# A nanobody against a helical XRE family regulator

The target was an XRE family transcriptional regulator from Bacillaceae: MRELNLDDLLELADEEDKLLNKKLKISKIIYETMKERNLSMKKVADQIEGIGSANISRIVHGENYKINALLKVLELLDLELEVVSKKVEK

The starting nanobody was: DVQLQASGGGSVQAGGSLRLSCVASQNGLDFFQMGWYRQVPGSQRERVALIVYDDTDYAGSVEGRFTISRDNAKNSIYLQMNNLKPEDSAVYYCRAFDDEIYWGQGTQVTVSS

The predicted pose of the binder on its target:
């Protein structure tokens, strides 16, 4: 029988931070691109049908958002999302 | 490594004020985001106020009552909370991010009716 201890619970919290860290790295690129082009969250939302300022805010703050919203924002900003496999190397 | 130390919580009556402080270690870092989140037991942490580079962003429930500010010389951010309501009672956490997330320990805010 296995017990959960404090170290196991701290490790689970660390995993949530790793996910948020990845989202915020995306957020940083998006926000920096918006600032370079002098685009507010409202101006971005106004240019995308079906997307409100709340959606843009969630993306910038690393909150929960739908992938379709992210992809639409990336397209507007001429940004590309690339997924690569992690490999184990010697 | 960056450490964040939050302080300033306490108990106040409704209508009162508190000022939270969050001090980063002496590295003088220019974070992409710094700010405050809060959490009531059983709920997710919610955004209260953020400084994103030079821009501020507030949750609608606190706009007009709370003010976030930064003092770069002291590596600190502050949350001035005015006209407090019982629903503002929560544990408040500061957060900073540039290439990594850093969380401070929580500071309890309790507002009595």
């Amino acid at each position: 029988m296995r017990e959960l201890n404090l170290d196991d619970l701290l490790e689970l919290a660390d995993e949530e931070d790793k996910l948020l860290n990845k989202k915020l790295k995306i957020s940083k690129i998006i926000y920096e691109t918006m600032k370079e082009r002098n685009l507010s969250m409202k101006k971005v939302a106004d240019q995308i049908e079906g997307i409100g300022s709340a959606n843009i805010s969630r993306i910038v703050h690393g909150e929960n958002y739908k992938i379709n919203a992210l992809l639409k924002v990336l397209e507007l900003l001429d940004l590309e999302l690339e997924v690569v496999s992690k490999k184990v190397e010697k | 490594d960056v450490q964040l130390q939050a302080s300033g919580g306490g108990s106040v009556q409704a209508g009162g004020s508190l000022r939270l402080s969050c001090v980063a270690s002496q590295n003088g870092l220019d974070f992409f985001q710094m700010g405050w989140y809060r959490q009531v037991p059983g709920s997710q942490r919610e955004r209260v106020a953020l400084i994103v580079y030079d821009d501020t962003d507030y949750a609608g429930s606190v706009e007009g009552r709370f003010t976030i500010s930064r003092d770069n010389a002291k590596n600190s951010i502050y949350l001035q909370m005015n006209n407090l309501k019982p629903e503002d009672s929560a544990v408040y956490y500061c957060r900073a991010f540039d290439d990594e997330i850093y969380w401070g320990q929580g500071t309890q805010v309790t507002v009595s009716s």

The site was mostly helical. One stretch of the target, from Asp17 through Leu20, Asn21 and Leu24 to Lys28, faced the binder's CDR3. The target's Tyr31 lay between CDR1 and CDR2, while its His61 met CDR2 and its Glu63 met the framework. We number both chains sequentially, without an antibody numbering scheme.

Every structure and binding outcome here is a computed prediction, with no affinity experiment behind it. At each step, we compare one change in the binder with the best design so far, which we call the template.

## CDR3 and CDR1 along the helix

We begin with Asp98Val in CDR3, where the aspartate formed a salt bridge with the target's Lys28. The new sequence was predicted to bind about as tightly, and the template stayed. Valine kept a backbone hydrogen bond to Lys28, and the binder's neighboring Asp99 still paired with that lysine, which may explain the tolerance.

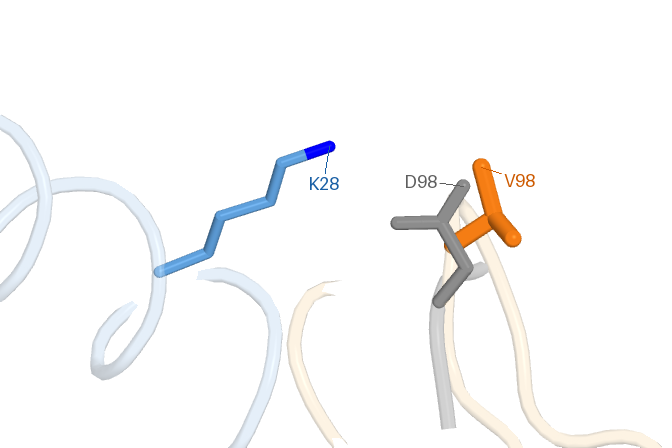
Asp98Val beside the target's Lys28, with the old side chain gray, the new one orange and target residues blue. Throughout, dashed lines are the polar contacts of just the one model drawn; only those that persist from model to model count as bonds in the text.

Next door came Phe97Leu. The phenylalanine rested against the target's Asn21, Leu24 and Lys25. This change yielded a binder with a weaker predicted grip, and it was set aside. No reliable pose emerged, so we can only infer that leucine could not replace the broad surface of the ring.

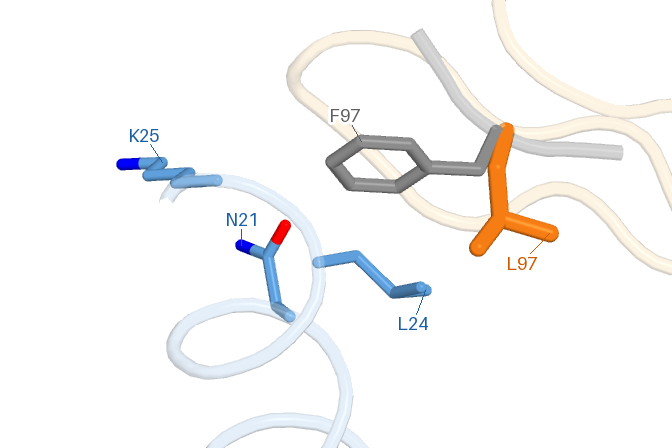
Phe97Leu with the target's Asn21, Leu24 and Lys25.

In CDR1, Phe32Ala replaced a ring that touched the target's Ser27, Lys28 and Tyr31. Think of this as a predicted downgrade, which left the template as it was. The variant could not be placed with confidence, but a methyl group probably left much of that patch uncovered.

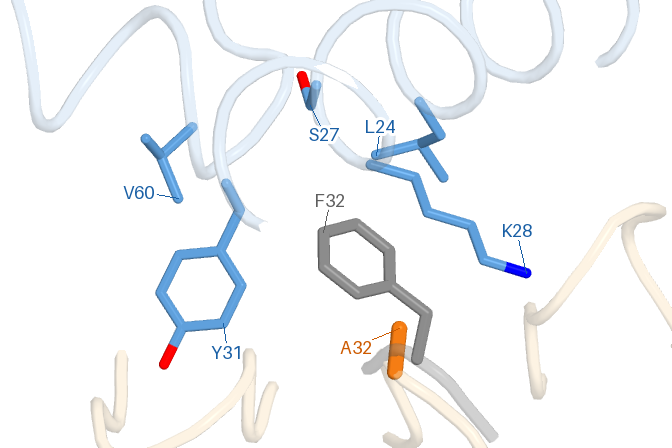
Phe32Ala with the target's Leu24, Ser27, Lys28, Tyr31 and Val60.

Back in CDR3, Ile101Lys altered a side chain lying against the target's Asp17, Leu20, Asn21 and Leu24. Given this change, the model expected greatly diminished binding, so isoleucine stayed. The pose was uncertain. Even with Asp17 nearby, bringing a charge up against the leucines was probably costly.

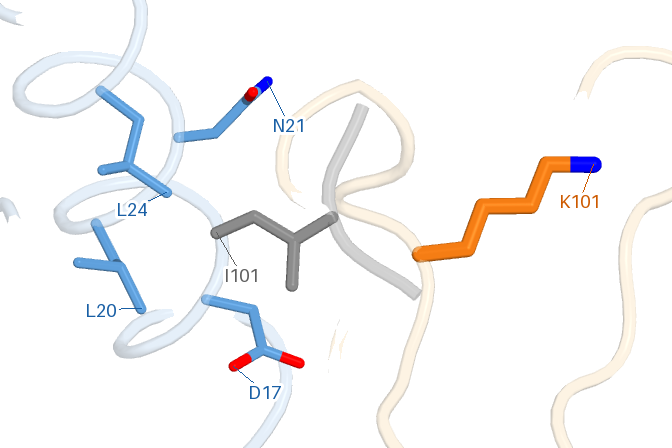
Ile101Lys, laid onto the earlier design's pose, with the target's Asp17, Leu20, Asn21 and Leu24.

## CDR2 near His61 and Glu63

The next step was Asp57Ser, at a CDR2 position that leaned on the target's His61. Its predicted effect was to improve binding, and this variant became the template.

Serine kept the His61 contact and added a hydrogen bond to the target's Glu63. Elsewhere, the binder's Gln33 gained a hydrogen bond to His61, and its Arg45 a salt bridge to Asp17. A likely reason for the gain was that a carboxylate, which would repel Glu63, gave way to a hydroxyl that could bond to it.

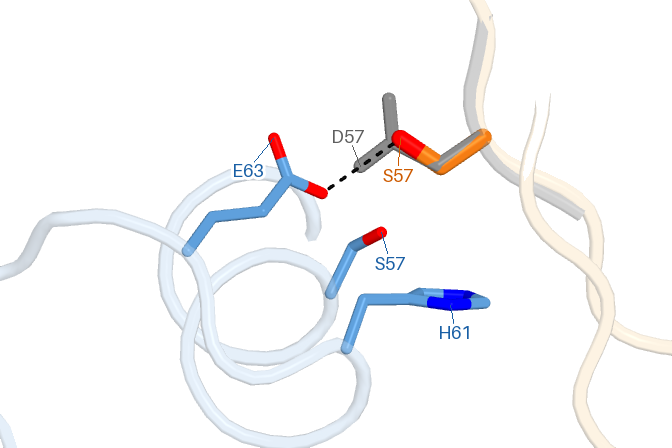
Asp57Ser, with the old binder laid onto the new pose, near the target's Ser57, His61 and Glu63.

## The helix from Asp17 to Tyr31

Then came Ile101Leu. In this template, the isoleucine touched the target's Asp17, Leu20 and Asn21. The sequence containing leucine was predicted to bind more tightly and became the template, with Ser57 carried along.

Leucine met the same target residues. The binder's Gln44 gained a hydrogen bond to Glu16, while its Asp55 lost one to Tyr31. Moving the branch point farther from the backbone may have improved the fit, though the local contacts did not show why.

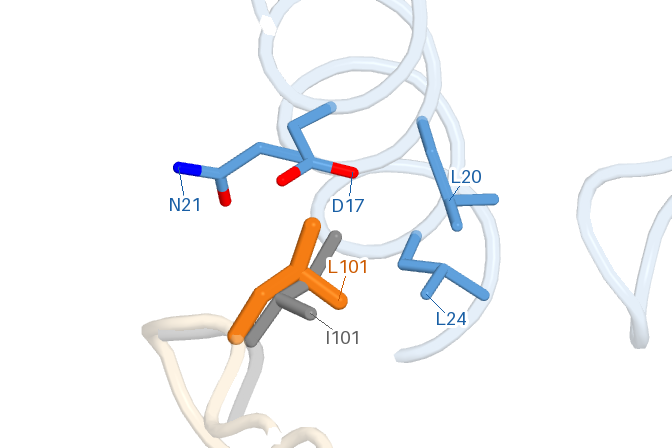
Ile101Leu with the target's Asp17, Leu20, Asn21 and Leu24.

Phe32Val returned to the ring spanning the target's Ser27, Lys28 and Tyr31. It yielded a binder expected to grip less firmly, and phenylalanine stayed. Valine reached only Lys28, and the pose shifted. New hydrogen bonds formed to the target's Tyr31, Glu32 and Val60, but those from the binder's Gln33 to His61 and Gln44 to Glu16 disappeared. Like alanine, valine seemed too small to fill this space.

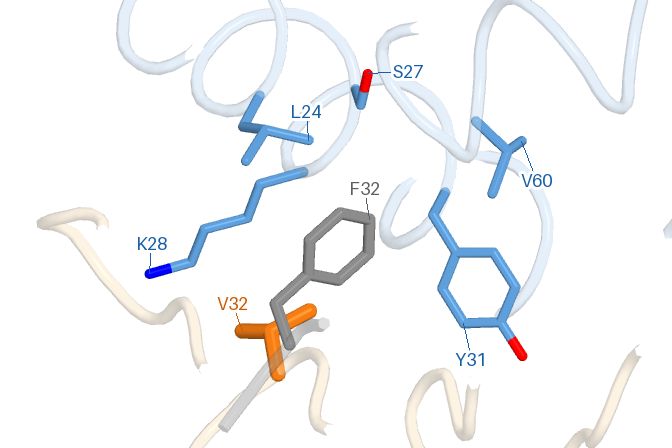
Phe32Val with the target's Leu24, Ser27, Lys28, Tyr31 and Val60.

Asp99Glu lengthened a CDR3 side chain that formed a salt bridge with the target's Lys28. In the model this was a downgrade, and it was dropped. Glutamate lost the bridge and only grazed Asn21 and Lys25. The binder's Asp55 regained its bond to Tyr31, but Gln33 lost a bond to His61 and Gln44 its bond to Glu16. The longer side chain may have unsettled the wider interface.

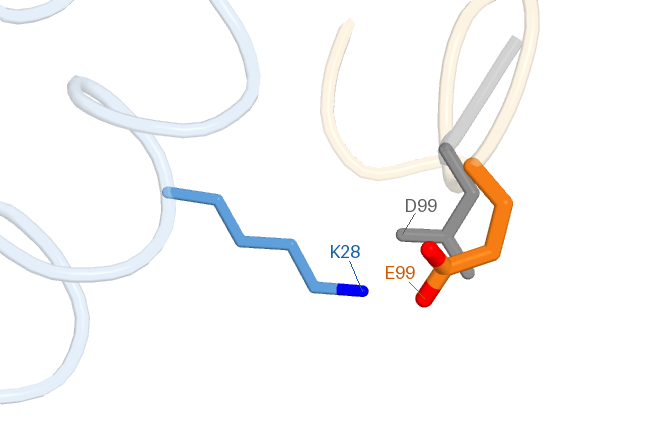
Asp99Glu beside the target's Lys28.

Phe97Leu then came up again, now alongside Ser57 and Leu101, with the ring still against the target's Asn21, Leu24 and Lys25. The model expected much weaker binding, and the template held. Once more there was no trustworthy pose, and the gains elsewhere apparently could not make up for the missing ring.

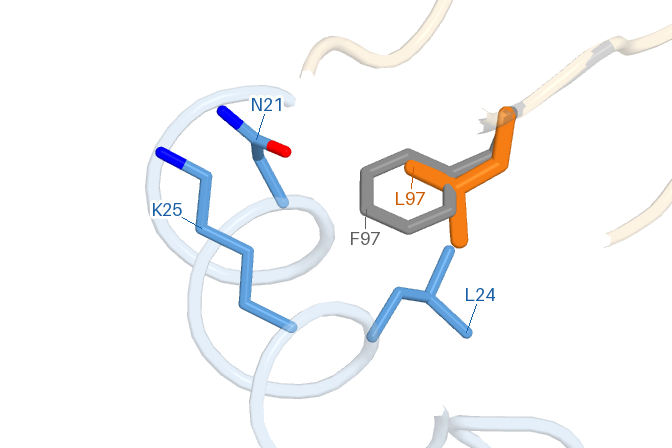
Phe97Leu in the updated template, with the target's Asn21, Leu24 and Lys25.

Arg95Leu, at the base of CDR3, replaced an arginine that lay against the target's Leu20. It did essentially nothing to predicted binding and was not kept. Leucine only brushed Leu20, the binder's Leu101 lost touch with Asn21, and its Asp55 regained the bond to Tyr31. The arginine's charge therefore seemed dispensable.

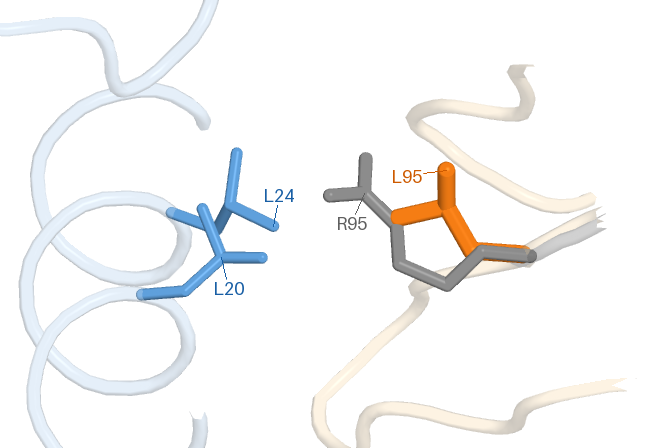
Arg95Leu with the target's Leu20 and Leu24.

## CDR2 against His61

Leu50Ile reshaped a side chain resting on the target's His61. The resulting sequence was predicted to bind more loosely, so leucine remained. Isoleucine still touched His61, and the binder's Asp55 bonded to Tyr31, but Gln33 lost a hydrogen bond to His61 and Gln44 its bond to Glu16. Branching close to the backbone may have nudged the partners out of alignment.

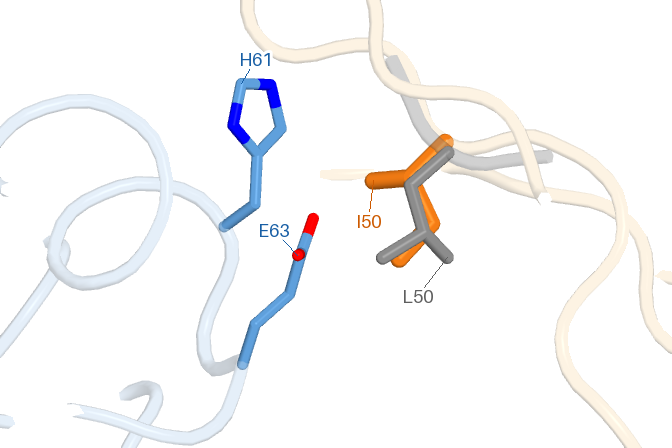
Leu50Ile with the target's His61 and Glu63.

## CDR3 from Asp17 to Lys28

Phe97Pro again replaced the ring that met the target's Asn21, Leu24 and Lys25. It yielded a binder with a far weaker computed grip and was discarded. No dependable pose was found. Proline removed the aromatic surface, as leucine had, and may also have constrained the loop awkwardly.

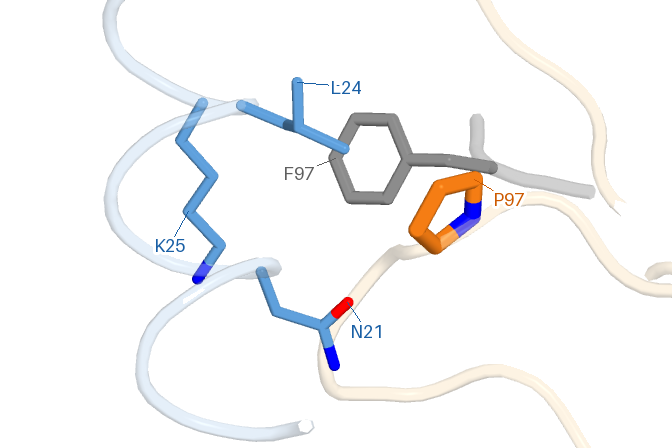
Phe97Pro with the target's Asn21, Leu24 and Lys25.

Leu101Phe put a ring where leucine touched the target's Asp17, Leu20 and Asn21. This counted as a predicted downgrade, so leucine stayed. The ring kept those contacts and reached Leu24, and the backbone of the binder's Asp99 bonded to Asn21. However, the binder's Arg95 left Leu20, its Phe97 left Lys25, and its Trp103 lost a hydrogen bond to Asp17. In this orientation, the ring probably crowded its neighbors.

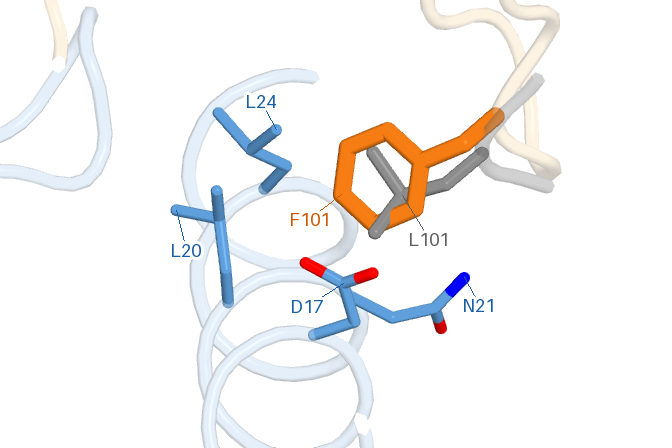
Leu101Phe with the target's Asp17, Leu20, Asn21 and Leu24.

Asp99Ser removed an acid that paired with the target's Lys28. The model expected roughly unaltered binding, and the template stayed. Serine made no salt bridge and only skimmed Asn21 and Lys25. The bridge thus seemed optional while the binder's Asp98 remained, and its loss alone would not explain the glutamate result.

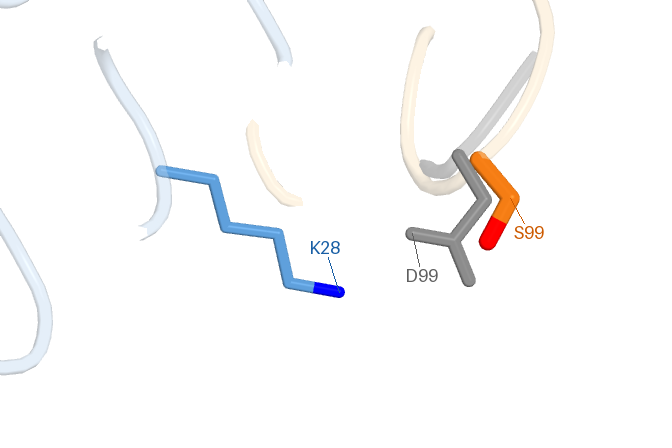
Asp99Ser beside the target's Lys28.

Leu101Tyr revisited the leucine against the target's Asp17, Leu20 and Asn21. It made little difference to predicted binding and was not adopted. Tyrosine touched Asp17 and Asn21 but gave up Leu20, while the binder's Arg95 gained a salt bridge to Asp17 and a hydrogen bond to Asn21. These polar contacts may have offset the loss, so size alone did not seem to rule out a ring here.

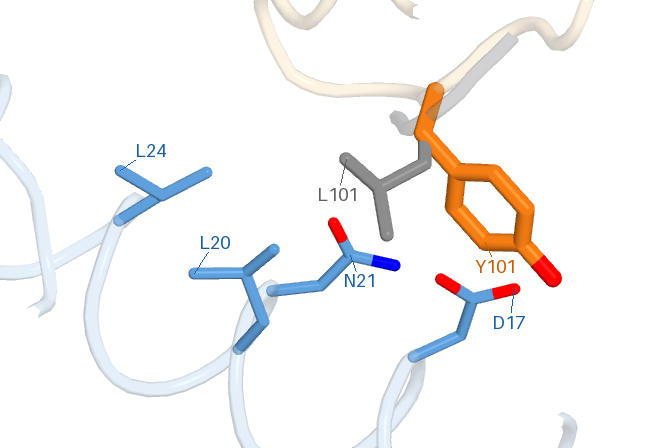
Leu101Tyr with the target's Asp17, Leu20, Asn21 and Leu24.

Leu101Arg placed a positive charge at that same spot, by the target's Asp17, Leu20 and Asn21. This sequence was predicted to bind far more loosely and was set aside.

Arginine left the patch for a salt bridge with the target's Asp14. The binder's Arg95 paired with Asp17 but left Leu20, its Phe97 left Lys25, and its Gln33 lost a bond to His61. Together with the lysine result, this suggested that a positive charge was a poor trade for nonpolar contact here.

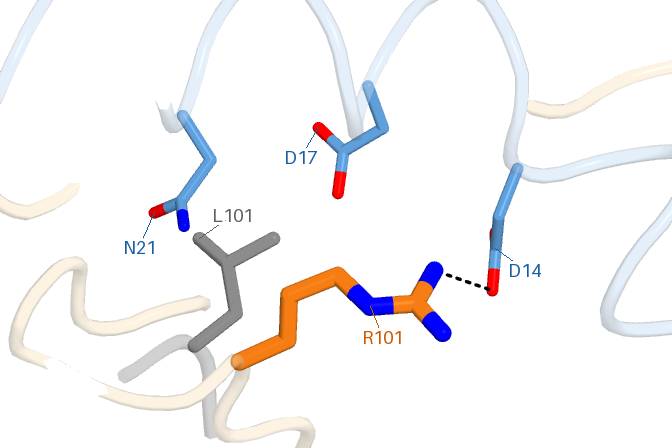
Leu101Arg, with the old binder laid onto the new pose, near the target's Asp14, Asp17 and Asn21.

## CDR2 and CDR1 around Tyr31 and His61

Tyr53Asp changed a CDR2 ring that rested against the target's Tyr31. It yielded a binder expected to grip more firmly, and this became the template, retaining Ser57 and Leu101.

Aspartate stayed in contact with Tyr31, added a hydrogen bond to it, and formed a salt bridge with the target's Lys35. A short acid probably suited this spot because both a hydroxyl and a positive charge lay within reach.

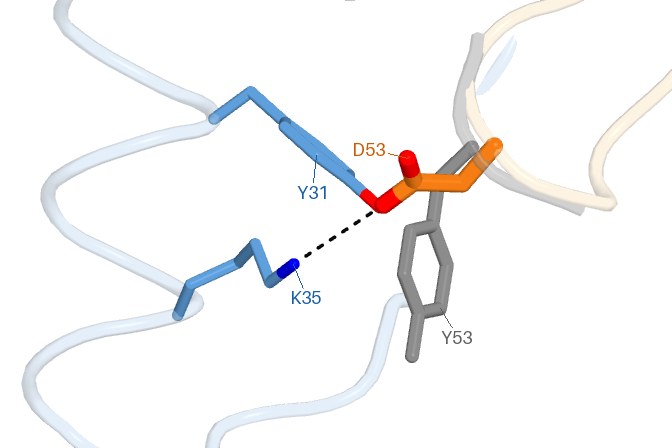
Tyr53Asp with the target's Tyr31 and Lys35.

Thr56Ser trimmed a methyl group from a CDR2 residue that only grazed the target's His61. The change was neutral in the prediction and was not carried forward. Serine made the same slight contact, so the methyl probably contributed little.

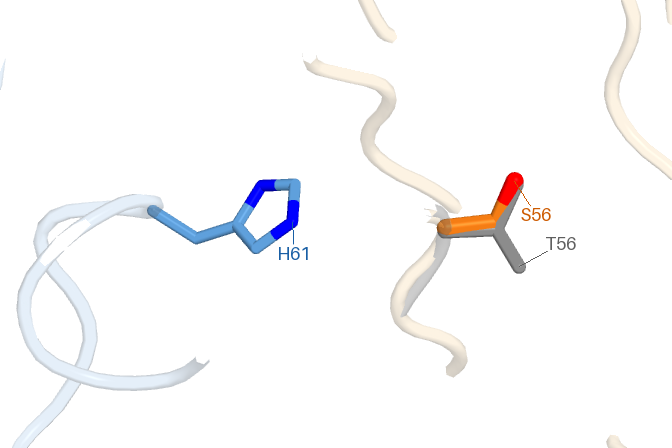
Thr56Ser beside the target's His61.

Phe32Tyr added a hydroxyl to the CDR1 ring against the target's Ser27, Lys28 and Tyr31. The model expected much the same binding, and the template stayed. Tyrosine preserved those contacts and hydrogen-bonded to the backbone of the target's Ser27 and Val60, while the binder's Gln33 lost contact with Leu24. The ring seemed to be what mattered, with the added bonds bringing no net gain.

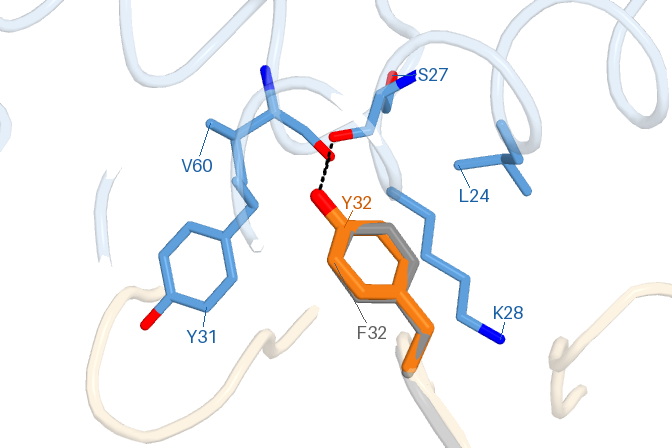
Phe32Tyr with the target's Leu24, Ser27, Lys28, Tyr31 and Val60.

## The whole interface

The best design overall carried Tyr53Asp/Asp57Ser/Ile101Leu: DVQLQASGGGSVQAGGSLRLSCVASQNGLDFFQMGWYRQVPGSQRERVALIVDDDTSYAGSVEGRFTISRDNAKNSIYLQMNNLKPEDSAVYYCRAFDDELYWGQGTQVTVSS

It was predicted to bind far better than the starting nanobody, although confidence in its modelled interface was only moderate.

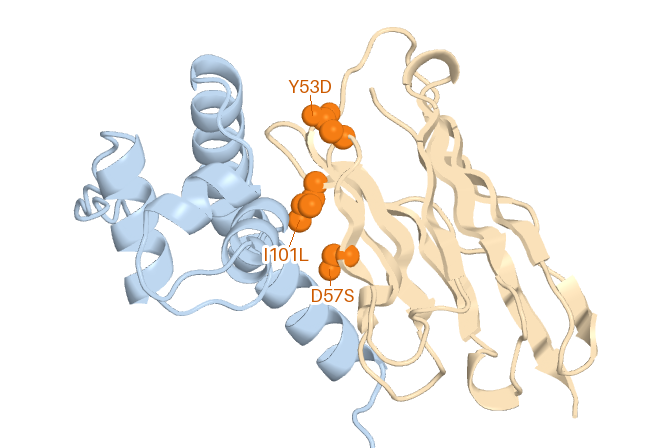
The final complex, with the target pale blue, the binder pale orange and the side chains that differ from the start as orange spheres.

So what did this target want from a binder? Along the helix, the predictions favored aromatic rings: phenylalanine at binder position 97, over the target's Asn21, Leu24 and Lys25, and phenylalanine or tyrosine at 32, over Ser27, Lys28 and Tyr31. At 101, facing Leu20, they favored leucine and tolerated tyrosine.

In CDR2, they favored an acid at 53 for the target's Tyr31 and Lys35, a small neutral hydrogen-bond donor at 57 for Glu63, and leucine at 50 against His61. The binder's Gln33, Gln44, Arg45, Arg47, Val52, Asp55 and Trp103 also made contacts in the final model, but were never varied. Positions 56, 95, 98 and 99 each tolerated a substitution.

The predictions argued against shrinking the rings at 32 and 97, and against isoleucine at 50, glutamate at 99 and phenylalanine at 101. They also argued strongly against a positive charge at 101, despite the acidic target residues nearby.